# Tuning a two-helix minibinder against a Cytophagales phosphohydrolase

The target is a phosphohydrolase from Cytophagales, or possibly one domain of it: MCVFQGYEILHILPVQTATNVKLITQILHKFKDNLGPDYESYHNHAQRVYHFATTLLLMRESKKVAISAAFHDLDIWVNDNMDYLNGSENLARQYLLHTDYGLLPDEIAFIINQHHKLTKIKGNIEAEAFRKADLMDLTAGKIRFNLPLSLIRDLENQYPRKGFTKMIFGKTFRHAVSHPLNPFPMIKW

The starting binder has 66 residues: RDDDDEELERVFRFIFREFLDFILDFYRERRRRKDGDDEDDRRLVRLALRTLLFFAALFLRHLRRR

Computed backbone of the complex, before any changes:
């Protein structure tokens, strides 16, 4: 693998790792005004979910998972909407129209659409890993799918939660009270 | 019971507890600010609790279908 002075390997690995972490930040900076005071909380949540999902997939890096992480809840803030799965998919699709990553928008949209499914996603290992990763972060490691608690705590130290879980449940509560016939539109069976 | 059913129950317990805790915290904060009980706040809490129980009933129905 070290074809060229070892330096090529080191440059490829650190750049690719930093690239996808940077990509999440770059995407979310575009929505900083929408995110407002929740910017750090959501950004840090997206970063933790990205790392949990790639760990569950046994991958070092995935641009697909990074883009999914950045967009998966974003419509909560862009359209002030707790029925945010479809809107978040559309934001990701609009973003991908202006890129040439060679990624399939339907695959990212499916990951986003299904990430709040309460039951296991069959037939799509990336979507299932993402679902688990988001659940691991939402529960702050109370549910962790055989991953070590130290991983969860290390990522919380690197990307502090800033009240993410309480903020999300607060927004969900206000919606549920206002919409008794469809109180949890983001949850799927 | 398999691991998928156990996971689903743990997820449901987590969600149910977080909403219940939020409802109770909301009520306590409103009482403190208003220096006592308010009938509109009690109605809101009752509606939220009924909504949470409806969600629990849907969850139990889903388990029965599996």
């Amino acid at each position: 693998m070290c074809v060229f002075q070892g330096y090529e390997i080191l440059h490829i690995l650190p750049v690719q790792t930093a690239t996808n972490v940077k990509l999440i930040t770059q995407i979310l900076h575009k929505f900083k005004d929408n995110l407002g005071p929740d910017y750090e909380s959501y950004h840090n949540h997206a970063q933790r979910v990205y790392h949990f999902a790639t760990t569950l997939l046994l991958m070092r890096e995935s641009k697909k998972v990074a883009i999914s992480a950045a967009f998966h809840d974003l419509d909560i803030w862009v359209n002030d909407n707790m029925d945010y799965l479809n809107g978040s998919e559309n934001l990701a699709r609009q973003y991908l129209l202006h890129t040439d990553y060679g990624l399939l928008p339907d695959e990212i949209a499916f990951i986003i659409n299904q990430h709040h499914k309460l039951t296991k996603i069959k037939g799509n290992i990336e979507a299932e890993a993402f679902r688990k990763a988001d659940l691991m972060d939402l529960t702050a490691g109370k549910i962790r799918f055989n991953l070590p608690l130290s991983l969860i705590r290390d990522l919380e130290n690197q990307y502090p939660r800033k009240g993410f879980t309480k903020m999300i449940f607060g927004k969900t509560f206000r919606h549920a009270v206002s919409h008794p016939l469809n109180p949890f539109p983001m949850i799927k069976w | 019971r398999d691991d998928d059913d156990e996971e689903l129950e743990r997820v449901f317990r987590f969600i149910f507890r977080e909403f219940l805790d939020f409802i109770l915290d909301f009520y306590r904060e409103r009482r403190r600010r208003k220096d006592g009980d308010d009938e509109d706040d009690r109605r809101l809490v009752r509606l939220a609790l009924r909504t949470l129980l409806f969600f629990a009933a849907l969850f139990l129905r889903h388990l029965r279908r599996r």

The site is largely hydrophobic. Target helices contribute Leu135, Leu138, Phe169, Phe173 and Val177, and loops add Leu118, Ile143, Pro183, Phe184, Ile187 and Trp189. Lys120, Arg131, Lys142 and Lys166 supply positive charge. Throughout, residues numbered above 100 belong to the target and the rest to the binder.

All structures and outcomes here are computed predictions, untested by experiment. Each step mutates the parent, meaning the best design so far, and is compared with it.

## 1. Val11→Asn/Phe14→Tyr

On the binder's first helix, Val11 touches Leu135, and Phe14 lies against Leu138, Thr139, Lys142 and Phe169. The variant ranks lower, so the parent stays. No reliable pose emerges. Both mutations bring polar groups to a mostly nonpolar patch, where shedding water may be costly.

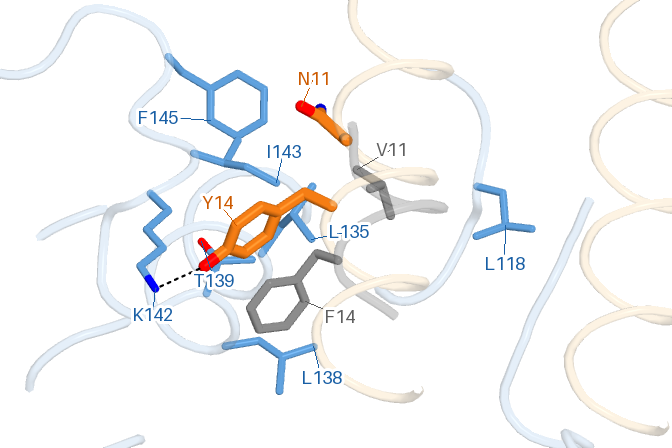
Val11→Asn/Phe14→Tyr near Leu135, Leu138 and Thr139, with old side chains gray, new ones orange and target residues blue. Throughout, dashed lines are the polar contacts of just the one model drawn; the description keeps to bonds found in a majority of the models.

## 2. Asp4→Val/Phe14→Leu

Asp4 rests against Lys120 near the start of helix 1, and Phe14 sits by Leu138 and Phe169. Predicted affinity decreases, and the pair is dropped. The binder's placement becomes uncertain. Leucine may not fill the ring's space, while valine gives up a negative charge beside a lysine.

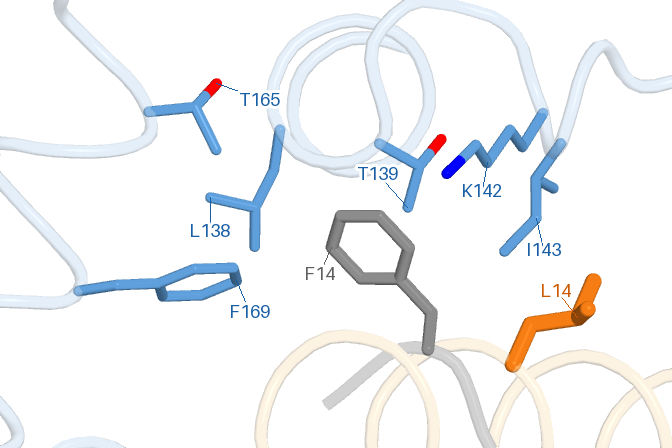
Phe14→Leu beside Leu138, Thr139 and Phe169.

## 3. Arg10→Glu/Phe14→Ile/Glu18→Asn/Phe59→Leu

Arg10 touches Ile143, Phe14 and Glu18 share Phe169, and Phe59 on helix 2 meets Trp189. This combination is disfavored by the calculation and set aside. It yields no dependable complex. Losing aromatic rings from both helices is a plausible cause, though the four mutations cannot be separated.

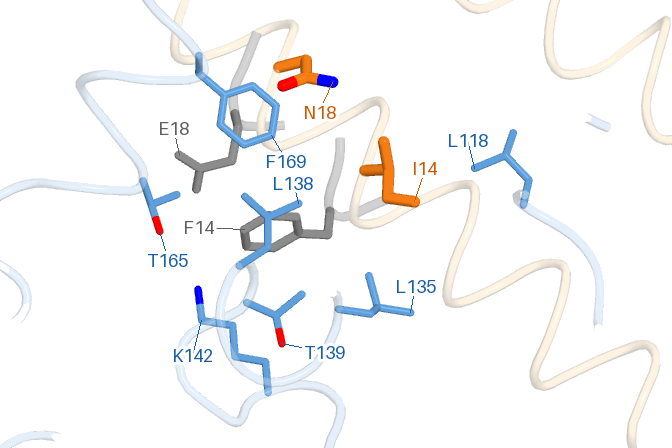
Phe14→Ile/Glu18→Asn near Leu138, Thr139 and Phe169, overlaid on the parent's pose.

## 4. Glu7→Trp/Phe59→Gly

Glu7 forms a salt bridge with Arg131 and leans on Phe145, while Phe59 contacts Trp189. The result is a poorer predicted binder, and the parent is kept. The model cannot place it confidently. Tryptophan cannot make the salt bridge, and glycine removes a ring and may loosen helix 2.

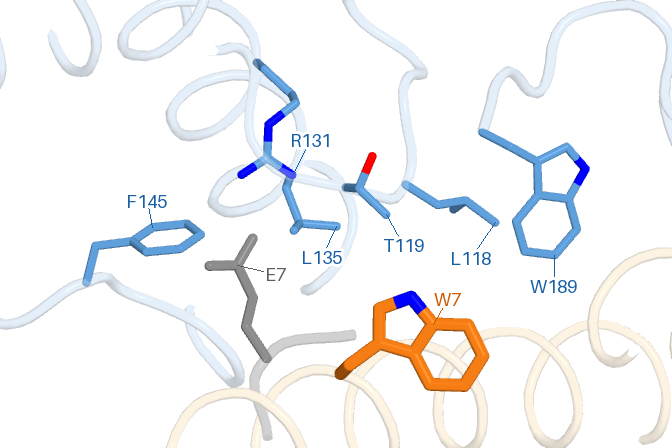
Glu7→Trp near Arg131 and Phe145, overlaid on the parent's pose.

## 5. Phe14→Leu/Phe55→Ala

Phe14 covers the Leu138 patch, and Phe55 on helix 2 lies against Phe184 and Ile187. The pair is predicted to be deleterious and is discarded. Again the pose is unresolved. Steps 2 and 5 share Phe14→Leu, which casts suspicion on it, though neither tests it alone.

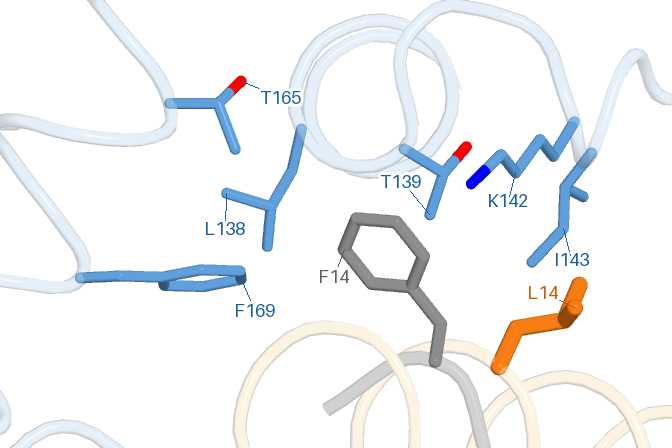
Phe14→Leu among Leu138, Thr139, Lys142 and Phe169.

## 6. Ile15→Phe/Phe22→Glu

Both sit on helix 1, where Ile15 only grazes Leu118 and Phe169, and Phe22 contacts Gly170 and Phe173. Predicted affinity increases greatly, and this variant becomes the parent.

Phe15 reaches Phe169, Phe184 and Ile187. Glu22 keeps the old contacts, adds Phe169 and forms a salt bridge with Lys166. Elsewhere, Phe19 gains Ala176 and Phe14 loses Lys142. The new ring probably fills a hydrophobic gap, while glutamate offers carbon for packing and a charged tip for the lysine. Either or both could account for the gain.

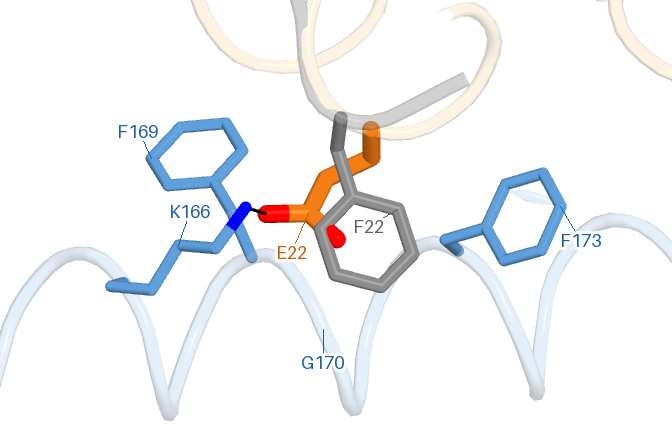
Phe22→Glu with Lys166, Phe169, Gly170 and Phe173.

## 7. Asp25→Glu/Leu47→Ala

Asp25 on helix 1 also pairs with Lys166, and Leu47 on helix 2 touches Val177 and Pro180. The variant ranks far lower and is not kept. Glu25 preserves the salt bridge, but Ala47 has no lasting target contact. Phe15 and Phe55 lose Ile187, and Glu22 loses Gly170, although Phe14 regains Lys142. Lost packing at position 47 seems the likelier cause.

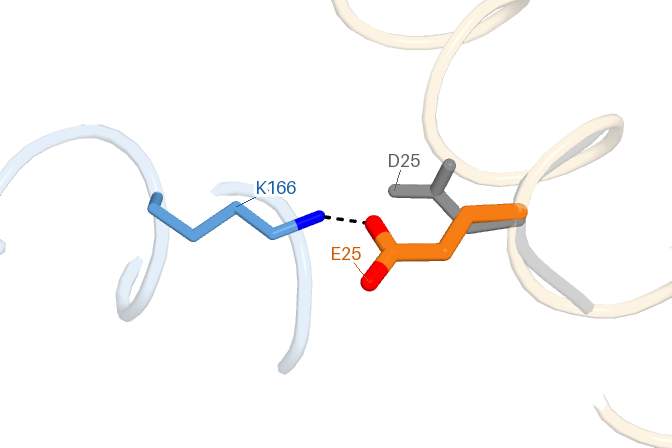
Asp25→Glu beside Lys166.

## 8. Leu44→Ile/Leu47→Ile/Phe54→Gln/Phe55→Leu

Along helix 2, Leu44 and Leu47 meet Val177, with Leu47 also on Pro180. Phe54 has no stable target contact, and Phe55 touches Phe184 and Ile187. The calculation favors this set, making it the new parent.

Both isoleucines hold Val177, Gln54 brushes Pro180, and Leu55 retains Phe184. Since some packing is lost and little gained, the contacts do not explain the improvement.

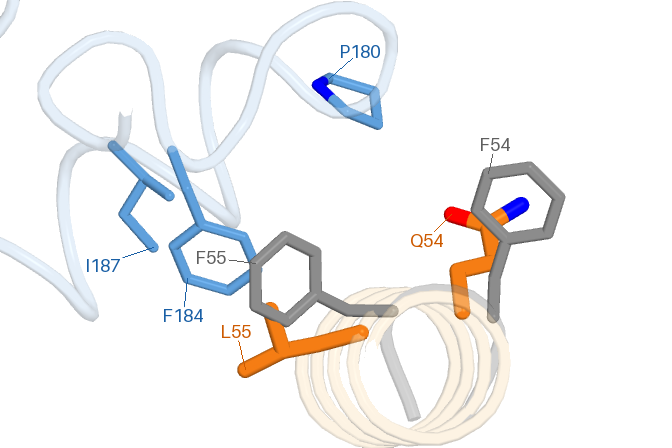
Phe54→Gln/Phe55→Leu near Pro180, Phe184 and Ile187.

## 9. Phe15→Gly/Phe19→Ser

Phe15 contacts Phe169, Phe184 and Ile187. One turn along, Phe19 nestles among Thr172, Phe173, Ala176 and Phe184. This is a much poorer predicted binder, so the parent stands. No convincing pose is found, probably because removing both rings hollows out the hydrophobic center of the interface.

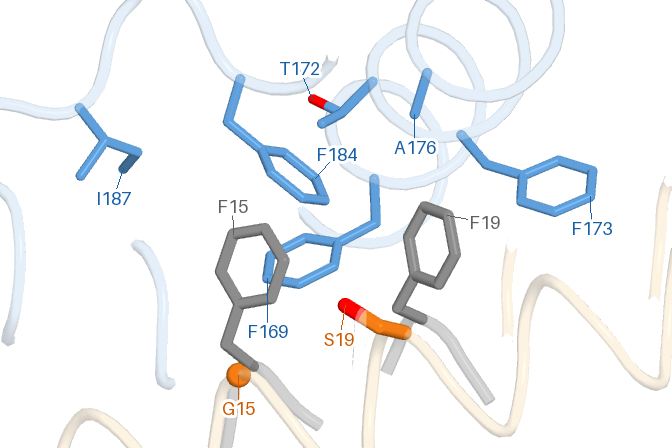
Phe15→Gly/Phe19→Ser facing Phe169, Phe173, Phe184 and Ile187.

## 10. Phe19→Ser/Asp25→Thr/Ala48→Val/Leu55→Ile

Phe19 and Ala48 share Phe173, Asp25 pairs with Lys166, and Leu55 touches Phe184. Predicted affinity decreases sharply, and the set is rejected. The binding geometry is unclear. Serine at 19 is again suspect, but threonine also forfeits a salt bridge, and valine may crowd Phe173.

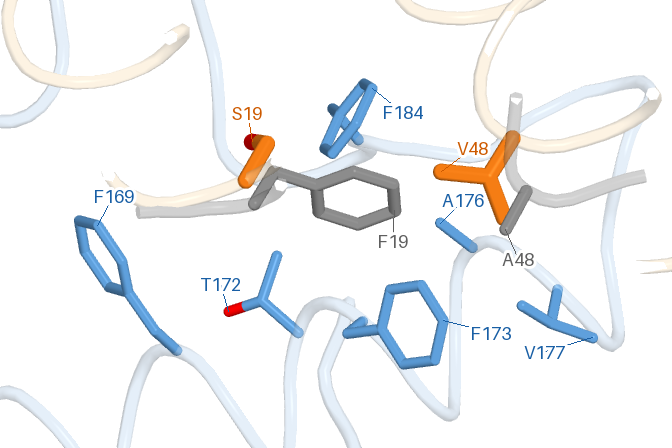
Phe19→Ser/Ala48→Val near Phe173, Ala176 and Phe184.

## 11. Phe26→Leu/Phe59→Leu

Phe26 on helix 1 lies against Phe173, and Phe59 now touches both Leu118 and Trp189. The pair is strongly disfavored by the calculation, leaving the parent in place. Leu26 only skims Phe173, and Leu59 has no persistent contact. Phe15 trades Phe184 and Ile187 for Leu138, and Val11 picks up Ile143. The smaller side chains appear to lack the reach of the rings, letting the binder shift.

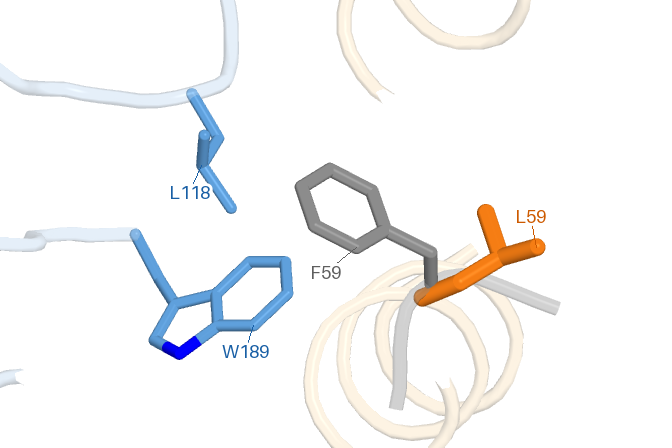
Phe59→Leu near Leu118 and Trp189.

## 12. Glu7→Gln/Phe15→His/Arg17→Leu/Glu22→Ala

Glu7 and Glu22 form salt bridges with Arg131 and Lys166, Phe15 sits against Phe169, Phe184 and Ile187, and Arg17 makes no regular target contact. The variant ranks much lower and is abandoned.

Both salt bridges vanish. Gln7 keeps only Phe145, His15 only Phe169 and Ala22 only Phe173. Leu17 remains unengaged, and Phe59 loses Leu118. Weaker charge pairing and thinner packing probably both contribute.

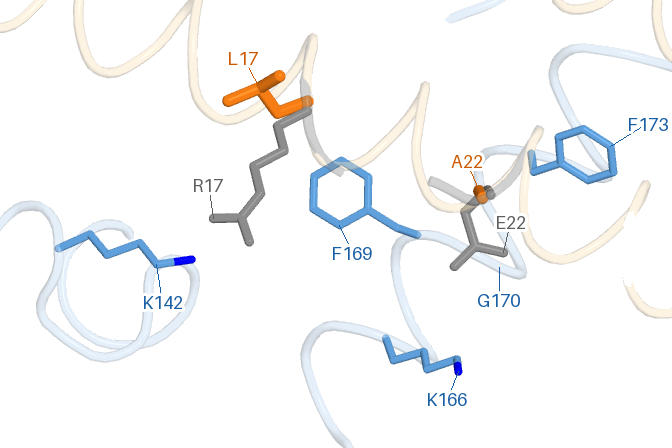
Arg17→Leu/Glu22→Ala with Lys142, Lys166, Phe169 and Phe173.

## 13. Thr51→Ala/Leu58→Gly

On helix 2, Thr51 touches Pro183, while Leu58 has no consistent target partner. These mutations are predicted to be beneficial, and the variant takes over as parent.

Ala51 contacts Phe184 as well as Pro183, and Gly58 lightly meets Trp189. Leu8 and His62 gain Thr119, while Phe59 loses Leu118. Smaller residues may let the helix settle closer to the target's loop, though neither mutation is tested alone.

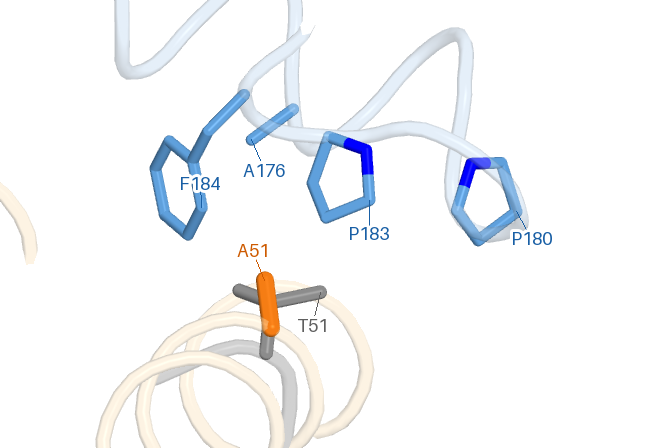
Thr51→Ala beside Pro183 and Phe184.

## 14. Phe14→Thr/Ala51→Phe

Phe14 contacts Leu138, Thr139 and Phe169, and Ala51 sits against Pro183 and Phe184. Predicted affinity decreases steeply, so the parent is retained. The model settles on no trustworthy pose. Threonine likely leaves a gap at 14, while a ring at 51 may collide with the loop.

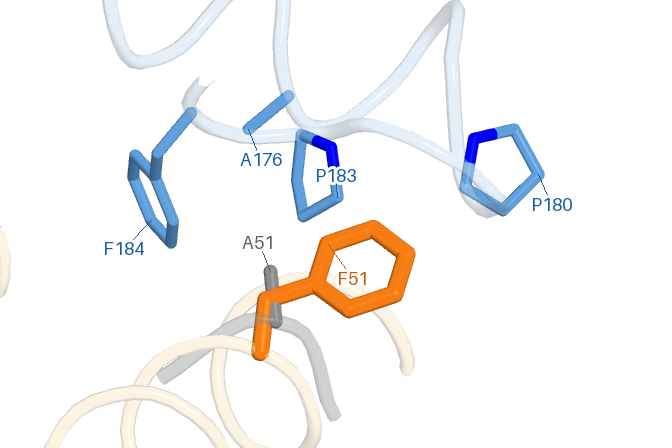
Ala51→Phe near Ala176, Pro180, Pro183 and Phe184.

## 15. Arg10→Ala/Val11→Ile

Arg10 now hydrogen-bonds to the backbone of Lys142 besides touching Ile143, and Val11 contacts Leu135. The pair is predicted to be neutral and is not adopted. Ala10 keeps Ile143 without the hydrogen bond, and Ile11 reaches Leu118 as well as Leu135. The effects may cancel, or both may be small.

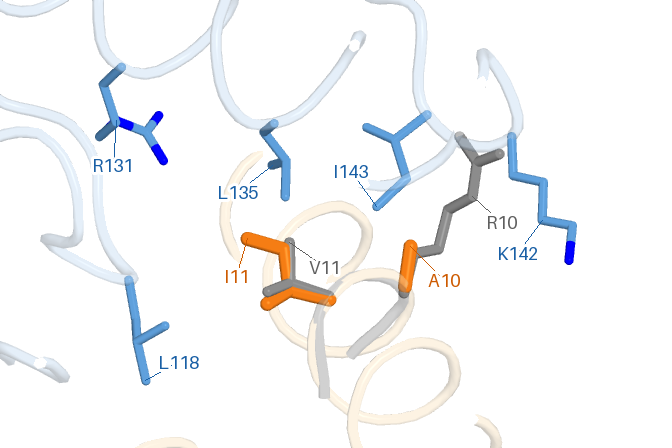
Arg10→Ala/Val11→Ile near Leu118, Leu135, Lys142 and Ile143.

## 16. Arg10→Ala/Arg66→Gln

Arg10 engages Lys142 and Ile143, while Arg66, at the binder's C-terminus, just brushes Thr119. The variant ranks about level with the parent, which stays. Ala10 again holds Ile143, Gln66 makes no lasting contact, and Leu8 loses Thr119. Together with step 15, this suggests that the Arg10 hydrogen bond contributes little.

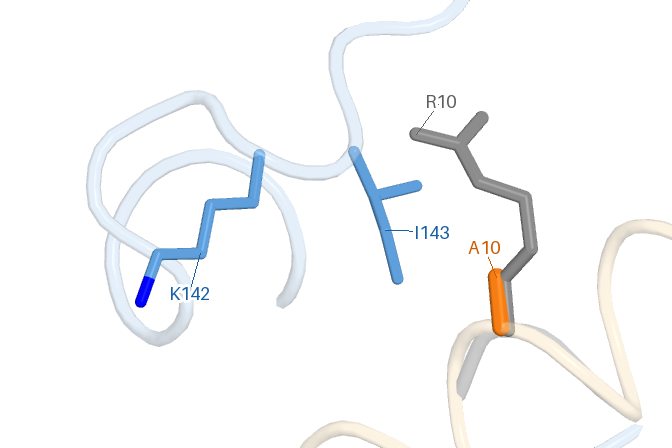
Arg10→Ala beside Lys142 and Ile143.

## 17. Leu8→Trp/Phe19→Glu/Ile47→Val/Phe59→Pro

Leu8 touches Leu118 and Thr119, Phe19 lies between Phe173 and Phe184, Ile47 meets Val177, and Phe59 meets Trp189. The set is predicted to be highly deleterious and is not carried forward. No credible pose results. Likely problems include a buried charge at 19 and a helix-breaking proline at 59.

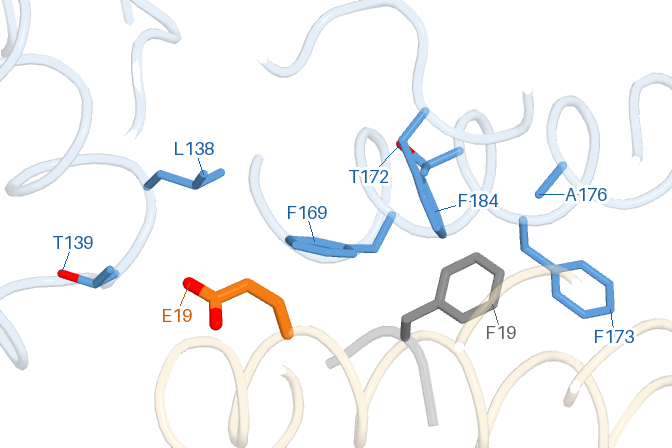
Phe19→Glu near Thr172, Phe173, Ala176 and Phe184, overlaid on the parent's pose.

## The final design

The best design comes from step 13 and also carries the mutations of steps 6 and 8. It ranks far higher than the start, with a confidently predicted interface.

Its sequence is: RDDDDEELERVFRFFFREFLDEILDFYRERRRRKDGDDEDDRRIVRIALRALLQLAAGFLRHLRRR

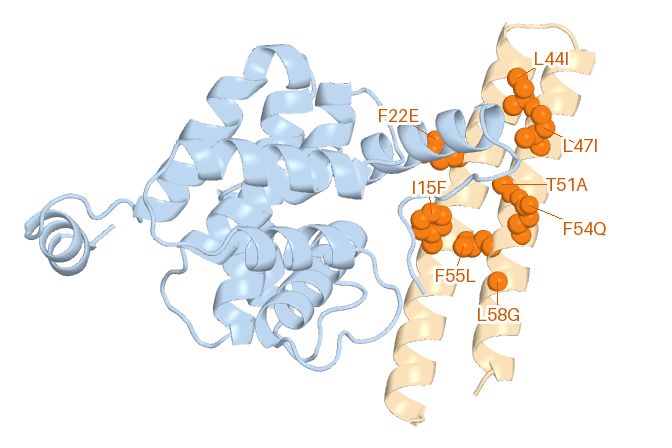
The final complex, with the target pale blue, the binder pale orange and side chains that differ from the start as orange spheres.

## What this target wants

The predictions favor an aromatic core on helix 1: Phe14 against Leu138 and Phe169, Phe15 against Phe169, Phe184 and Ile187, and Phe19 against Phe173 and Phe184. Flanking rings, Phe26 on Phe173 and Phe59 on Trp189, also appear valuable. Every variant that replaced one of these rings ranked lower. Mutations always came in groups, however, so each position's role is an inference.

Around that core, the calculation favors acidic side chains facing positive charges: Glu7 with Arg131, Glu22 and Asp25 with Lys166, and perhaps Asp4 with Lys120.

On helix 2, the preferred design has medium-sized aliphatic residues at 44 and 47 for Val177, and at 55 for Phe184. Small alanines at 48 and 51 fit against Phe173 and Pro183. Position 10 appears to tolerate alanine, and position 11 either valine or isoleucine.

The predictions argue against shrinking the core rings or making them polar, removing the acidic partners, trimming position 47 to alanine, adding bulk at 51, and putting proline into helix 2.